The site on this OmpA family protein from Aquisalimonas sp. 2447 posed a mixed chemical problem: a strand offered backbone hydrogen bonds, a neighbouring helix offered nonpolar surface, and charged side chains lay along both. An 81-residue minibinder had to accommodate all three.

Target sequence: MPPHEPLLGKLARALEAVEGRIVVAGHTDSQAIRTTRFPSNWHLSLERANSVARQLDERASLSGRLLPEGRGATEPVAGNDTAEGRARNRRVTIEIRTQ

Starting binder: MVEEMRKRVEELLEEIEEHGGEIDVEINPNGKEIIIPLPVDEENEEKDVIVRAESEEEHLTILIGFLEDYLKELIEEEAEQ

In silico complex, binder last:
């Protein structure tokens, strides 16, 4: 069994310990993406969010709390000038909102 | 208390390392983000999963639960050998 599946499962179960909505937000770097499957960075980011949300939902009792969102490249956390910074921007955030 | 929870996290990370675990968890300077690398090359390739909560207490609650589960697995795997 792949070992990386247990990490996301452990996270899903840990999320049961807090209340509120769970926004699953996908992000890309600033590199323009245009493929037949993903016409824009927004489309790619939404699919990343959906993929993570499905995996969380399969592994823990979080139904009704998960809200997938695509954020495209609009919220960088690092510079897009370097490969390292772009890799940091290609991420998924899980945002807990109690209100 | 939040200070006690931070110390618990530090203890868990030390124990995980002592049992050969390799997990990098980064806490944002404001204590509001947990960064969990997801070393996946099949479906979640090249992604960090970052957890943000509205309070440090919620953040640490999630992190402690995650780390305790991870440590438990490491100990169980060692006991099998």
């Amino acid at each position: 069994m792949p070992p990386h599946e247990p990490l996301l499962g452990k996270l899903a179960r840990a999320l049961e310990a807090v209340e509120g909505r769970i926004v699953v937000a996908g992000h890309t770097d600033s590199q323009a993406i245009r493929t037949t499957r993903f016409p824009s960075n927004w489309h790619l980011s939404l699919e990343r969010a959906n993929s993570v949300a499905r995996q969380l939902d399969e592994r823990a009792s979080l139904s009704g709390r998960l809200l997938p969102e695509g954020r495209g490249a609009t919220e960088p956390v690092a510079g897009n000038d370097t490969a390292e910074g772009r890799a940091r921007n290609r991420r998924v955030t899980i945002e807990i909102r109690t209100q | 208390m939040v200070e006690e929870m931070r110390k618990r996290v530090e203890e868990l990370l030390e124990e995980i390392e002592e049992h050969g675990g390799e997990i990098d968890v980064e806490i944002n300077p404001n204590g509001k983000e947990i960064i969990i690398p997801l070393p996946v090359d099949e479906e979640n390739e090249e992604k960090d999963v970052i957890v943000r909560a509205e309070s440090e207490e919620e953040h640490l609650t999630i992190l402690i639960g995650f780390l305790e589960d991870y440590l438990k697995e490491l100990i169980e795997e060692e006991a099998e050998q």

All structures and binding effects described here were computed, not measured. In the starting model, the binder's third strand paired with target V92, I94 and I96, while its second helix lay along the target helix from L7 to V18. Each step mutated the working design, the best binder up to that point.

## Step 1

In the E46→A + V51→D variant, the predicted bond with the target was far weaker than in the starting design. No reliable pose emerged. Both positions lay on the binder's third strand, where E46 had only grazed target R90 and V51 had rested on target L11. Burying a carboxylate against leucine was the likelier problem, though it was not tested alone.

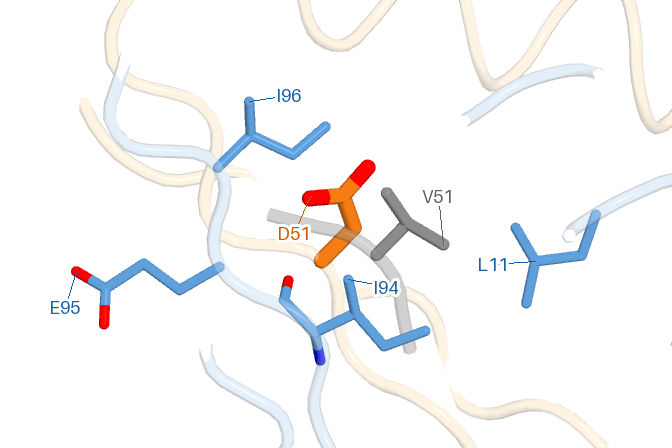
V51→D near target L11, I94, E95 and I96, with the old side chain gray, the new one orange and target residues blue. Only one of the repeated predictions is pictured each time, with dashes for its possible hydrogen bonds; the text goes by what most predictions agree on, which may be fewer bonds.

## Step 2

The entry for E42→R + V51→Y read: predicted binding severely impaired. Again the complex could not be modelled with confidence. Binder E42, in a loop, had made no steady contact, so suspicion fell on position 51. Both results there suggested that the space beside target L11 suited a compact nonpolar group better than a charge or a large ring.

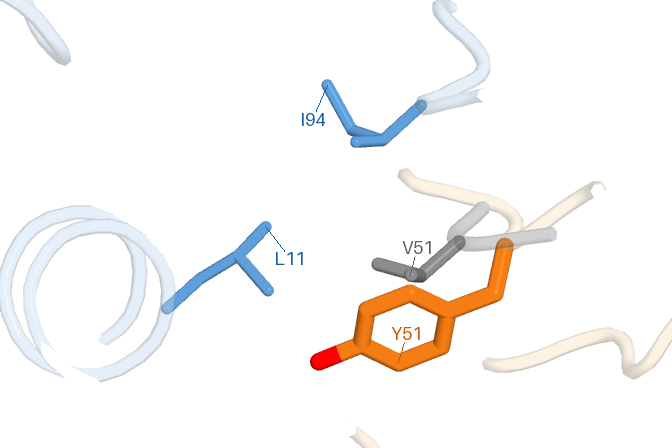
V51→Y beside target L11 and I94.

## Step 3

Predicted engagement of the target by E46→F + E54→L persisted about unchanged. The phenylalanine reached target R48, V52 and V92, while binder K47 lost contact with target R48. In the loop after the third strand, leucine kept touching target R97 but gave up glutamate's hydrogen bonds to target T98. Gains and losses may have cancelled, and neither mutation was kept.

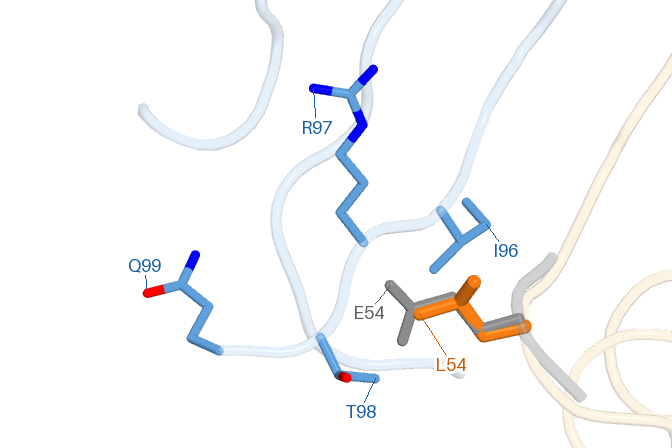
E54→L near target I96, R97, T98 and Q99.

## Step 4

With L38→I + I75→L, the bond was predicted to be about as strong as before. On the binder's second strand, isoleucine met target L7 and L8, where leucine had made no steady contact. Position 75, in the second helix, stayed out of the interface. The added contact brought no evident benefit, and the starting design remained the working design.

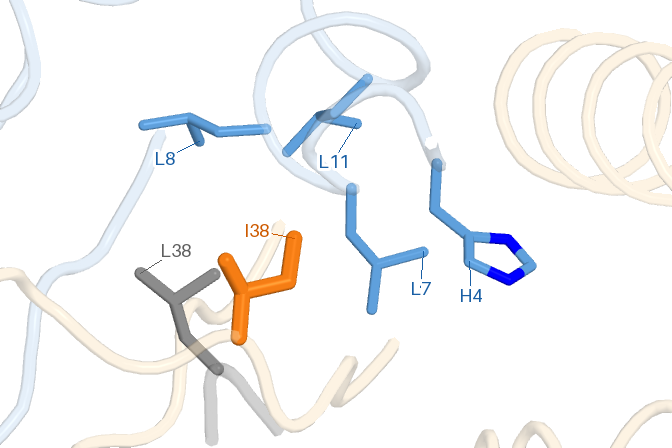
L38→I near target H4, L7, L8 and L11.

## Step 5

For T61→F + I62→V, the computed verdict was an impaired binder. Both sat in the second helix. Phenylalanine added target A17 to the existing contact with target V18, but valine kept only target L15, losing V18 and I96. Binder E58 also left target V18. The shorter side chain at 62 may have underfilled the space between the target's helix and strand.

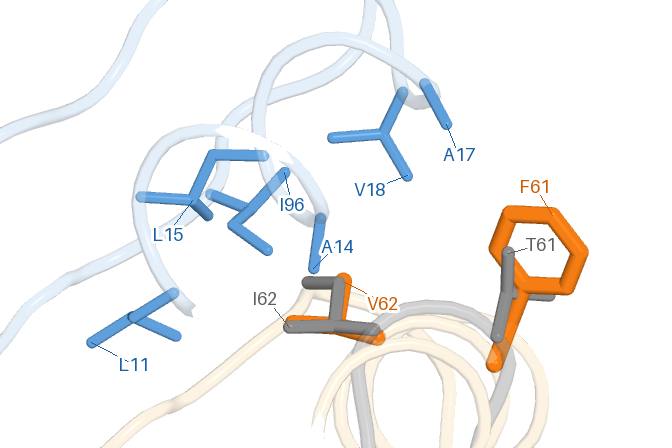
T61→F + I62→V among target L11, A14, L15, A17, V18 and I96.

## Step 6

Modelled engagement by D48→R + I62→L waned. On the third strand, arginine kept the backbone bond to target V92 but lay against target R88, another positive side chain. Leucine gained target L11 and A14 and lost I96, while binder E58 and T61 slipped off target V18. Both replacements of I62 had thus lost the reach to the target strand, hinting that isoleucine's shape mattered.

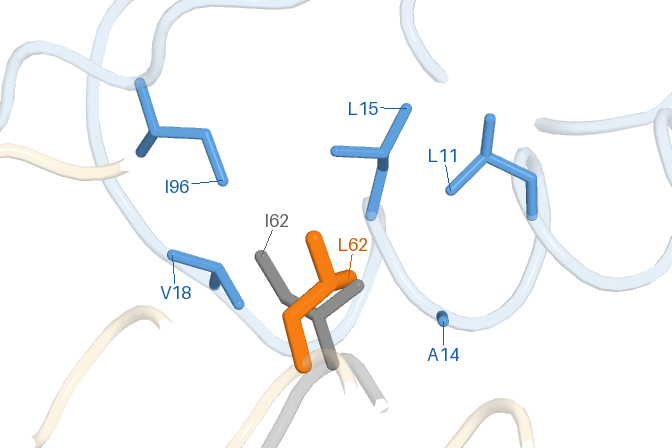
I62→L among target L11, A14, L15, V18 and I96.

## Step 7

In the E46→P + F66→W variant, the computed bond was weaker. Tryptophan, in the second helix, touched the same target L7, K10 and L11 as phenylalanine. Proline met target R48 and R91, while binder K47 left target R48 and binder I50 left target T93. Proline could have strained the strand, or the larger ring could have fitted poorly; the contacts did not settle which.

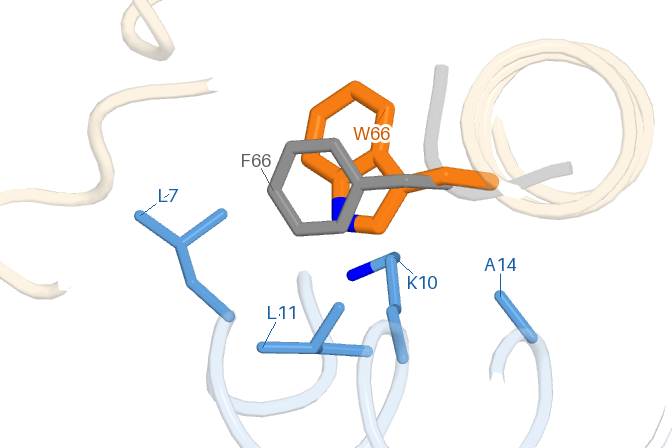
F66→W near target L7, K10, L11 and A14.

## Step 8

The entry for R52→E + E73→K showed a severely impaired binder in the prediction. No dependable pose was found. R52, on the third strand, had formed a salt bridge with target E95, and E73, in the second helix, another with target K10. Each reversal would have turned an attraction into a repulsion, a plausible cause of the loss.

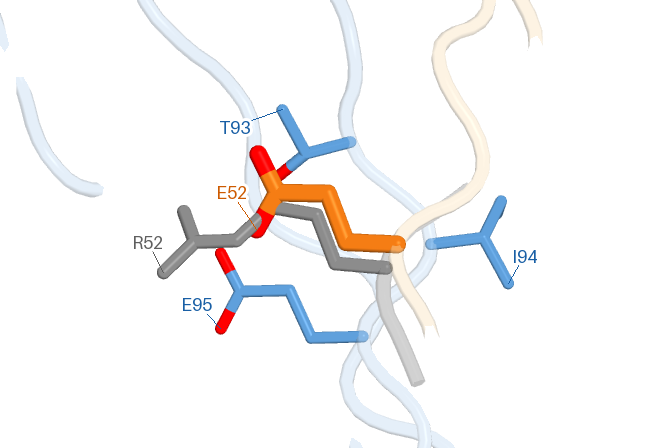
R52→E beside target T93, I94 and E95.

## Step 9

Predicted engagement by K47→M + I50→V intensified. On the third strand, lysine had held a positive charge close to target R48, whereas neutral methionine lay against target R48, R90 and R91. Valine lost target R91 but kept T93 and the backbone bonds to V92 and I94. Relief of repulsion offered a likely explanation, although neither mutation was isolated. Both entered the working design.

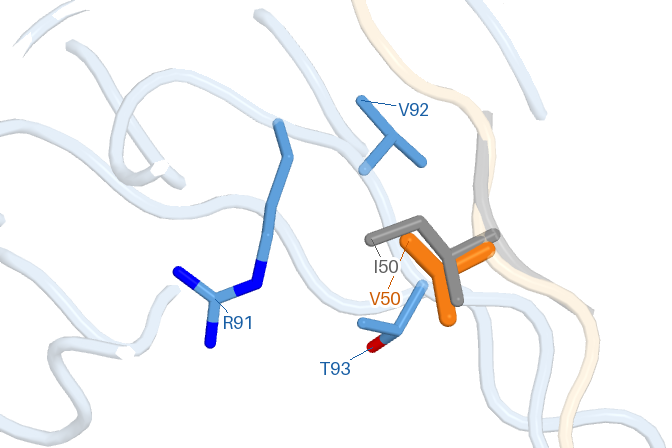
I50→V beside target R91, V92 and T93.

## Step 10

With E54→N + E58→N + F66→K, the predicted bond was far weaker than in the working design. The model gave no trustworthy placement. Binder E54 had hydrogen-bonded to target T98, E58 in the second helix had touched target V18, and F66 had covered target L7, K10 and L11. Lysine at 66 looked especially costly, bringing a positive charge to two leucines and another lysine, but the three effects could not be separated.

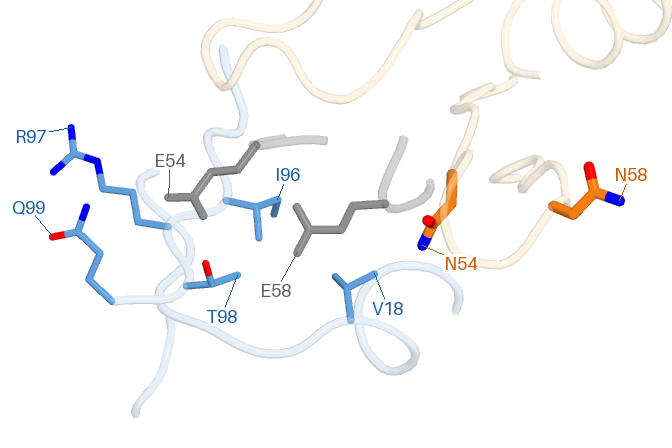
E54→N + E58→N, laid onto the earlier design's pose, near target V18, I96, R97, T98 and Q99.

## Step 11

The computed verdict on D48→V + V49→Y was impaired binding. Valine kept the strand's backbone bond to target V92 but lost the salt bridge that aspartate made with target R88 in the working design. Tyrosine exchanged target I94 for L8 and V92, and binder M47 left target R90. As in step 6, removing the acid near target R88 may have contributed.

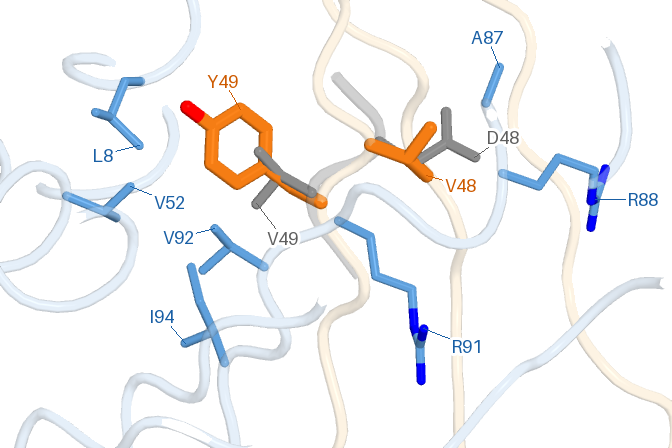
D48→V + V49→Y near target L8, V52, A87, R88, R91, V92 and I94.

## Step 12

Modelled engagement by I34→V + D69→E held about steady. Position 34, on the second strand, made no lasting contact either way. In the second helix, the longer glutamate still touched target K10, bridged to target R13 and no longer sat near target E5. Binder I62 gained target I96, but binder V51 lost target L11, perhaps offsetting the gains. Neither mutation was retained.

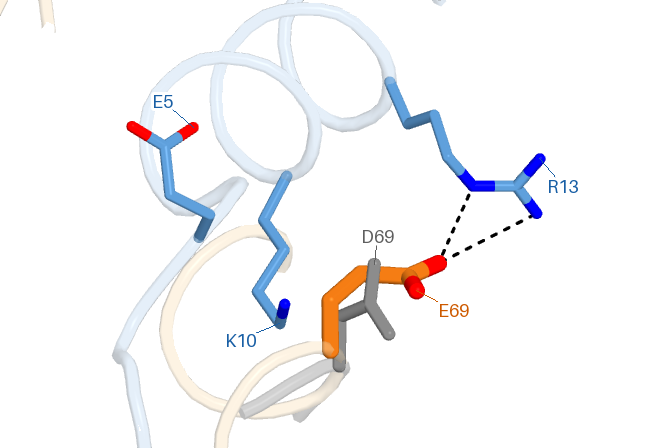
D69→E near target E5, K10 and R13.

## Step 13

In the L38→M + E77→I variant, the predicted bond was stronger. Methionine touched target L7 and L8, as leucine by then did. Late in the second helix, isoleucine settled against target H4, which glutamate had only brushed, and binder E73 gained a hydrogen bond to the backbone of target E5. Better coverage of the target's N-terminal segment may have helped. Both mutations were carried forward.

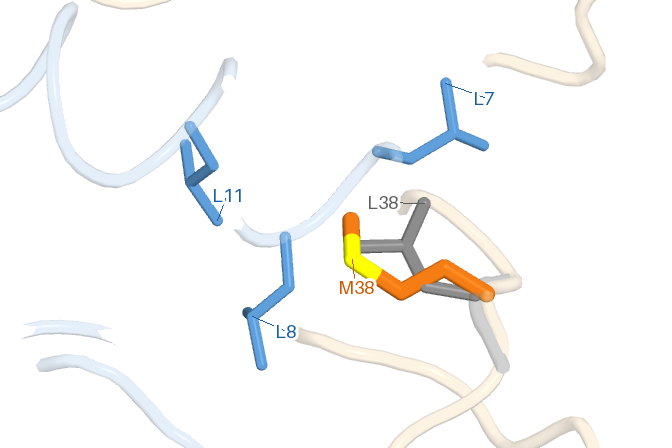
L38→M beside target L7, L8 and L11.

## Step 14

The entry for G31→K + D41→E + G65→I read: predicted binding improved. Loop positions 31 and 41 made no steady contact before or after. In the second helix, isoleucine rested on target A14, which glycine had scarcely reached. Binder I36 gained target L7 and L8, M38 shifted from target L7 to V52, and binder V40 lost target V52 and Q55. Filling the gap over the small alanine was a plausible but unisolated benefit. All three joined the working design.

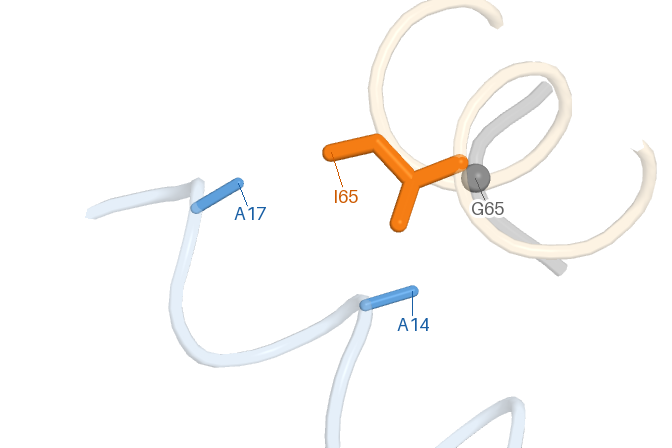
G65→I facing target A14 and A17.

## Step 15

Predicted engagement by E54→Q + D69→E waned. Glutamine preserved the hydrogen bonds to target T98 but lost contact with target R97. Glutamate at 69 bridged only to target R13, where aspartate now bridged to both K10 and R13. Because leucine at 54 and glutamate at 69 had each appeared in an earlier neutral step, neither original residue could be called indispensable.

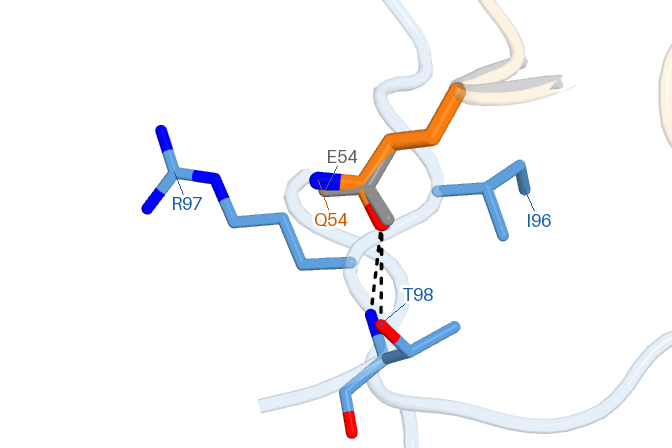
E54→Q near target I96, R97 and T98.

## Step 16

With R52→K + D69→E, the modelled bond was weaker. Lysine kept the backbone bonds to target I94 and I96 but lost the salt bridge to target E95, suggesting that arginine's reach and forked head mattered as well as its charge. Position 69 again lost its bridge to target K10. As in step 15, binder I36 left target L8 and M38 left target V52, so the shared mutation may have borne part of the cost.

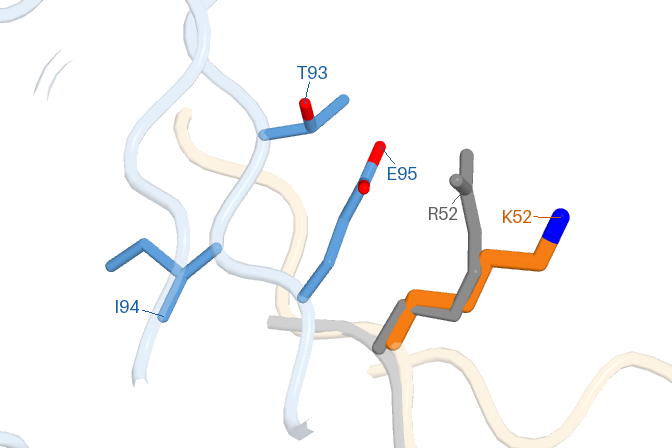
R52→K beside target T93, I94 and E95.

## Step 17

For A53→L + I77→V, the computed verdict was a severely impaired binder. At the end of the third strand, leucine pressed on target I96, which alanine had hardly touched, while binder R52 lost its backbone bond to that residue and E54 lost contact with it. Isoleucine at 77 had come to cover target M1 and P3; valine kept only M1. The leucine's bulk may have pried the strands apart.

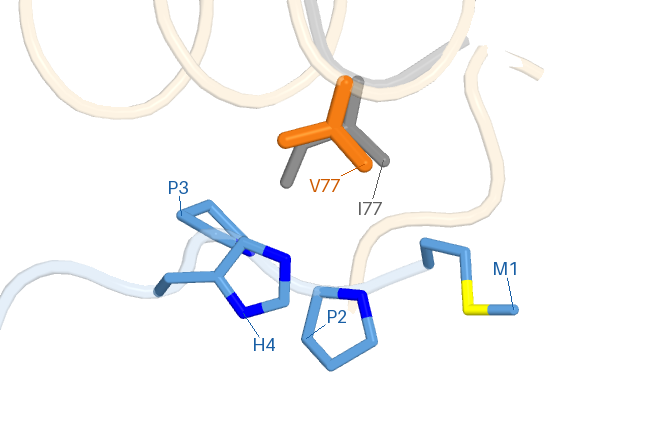
I77→V near target M1, P2, P3 and H4.

## What the predictions favored

The best design came from step 14 and carried G31→K, L38→M, D41→E, K47→M, I50→V, G65→I and E77→I. It was predicted to bind far better than the start, with a confidently modelled interface.

Final binder: MVEEMRKRVEELLEEIEEHGGEIDVEINPNKKEIIIPMPVEEENEEMDVVVRAESEEEHLTILIIFLEDYLKELIEIEAEQ

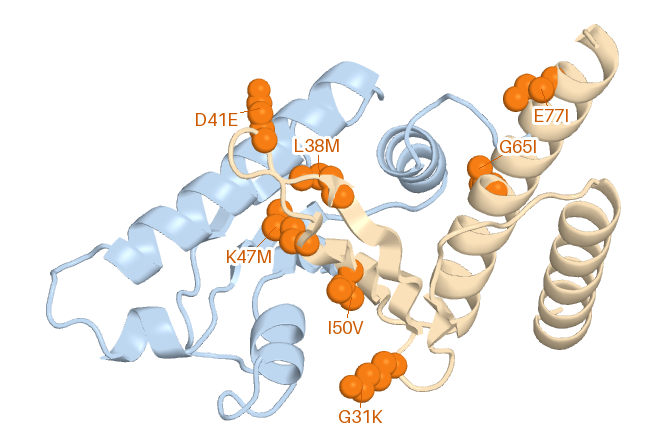
The final complex, with the target pale blue, the binder pale orange and side chains that differ from the start as orange spheres.

The predictions favored a binder strand paired through positions 48, 50 and 52 with the backbone of target V92, I94 and I96. Along it, the preferred side chains were neutral methionine at 47 among the target's arginines, aspartate at 48, compact nonpolar residues at 49 to 51, arginine at 52 for target E95, and small alanine at 53.

Against the target helix, they favored binder I36 and F66 over target L7 and L11, I62 between target V18 and I96, and I65 over target A14. Binder D69 and E73 supplied acids for target K10, with D69 also reaching R13, and binder I77 covered the target's N-terminus.

Variants fared worst when they put charge on the nonpolar patch, reversed salt bridges, or added bulk at 51 or 53. Since mutations always came in groups, these preferences remained inferences, and extra contacts alone did not ensure better predicted binding.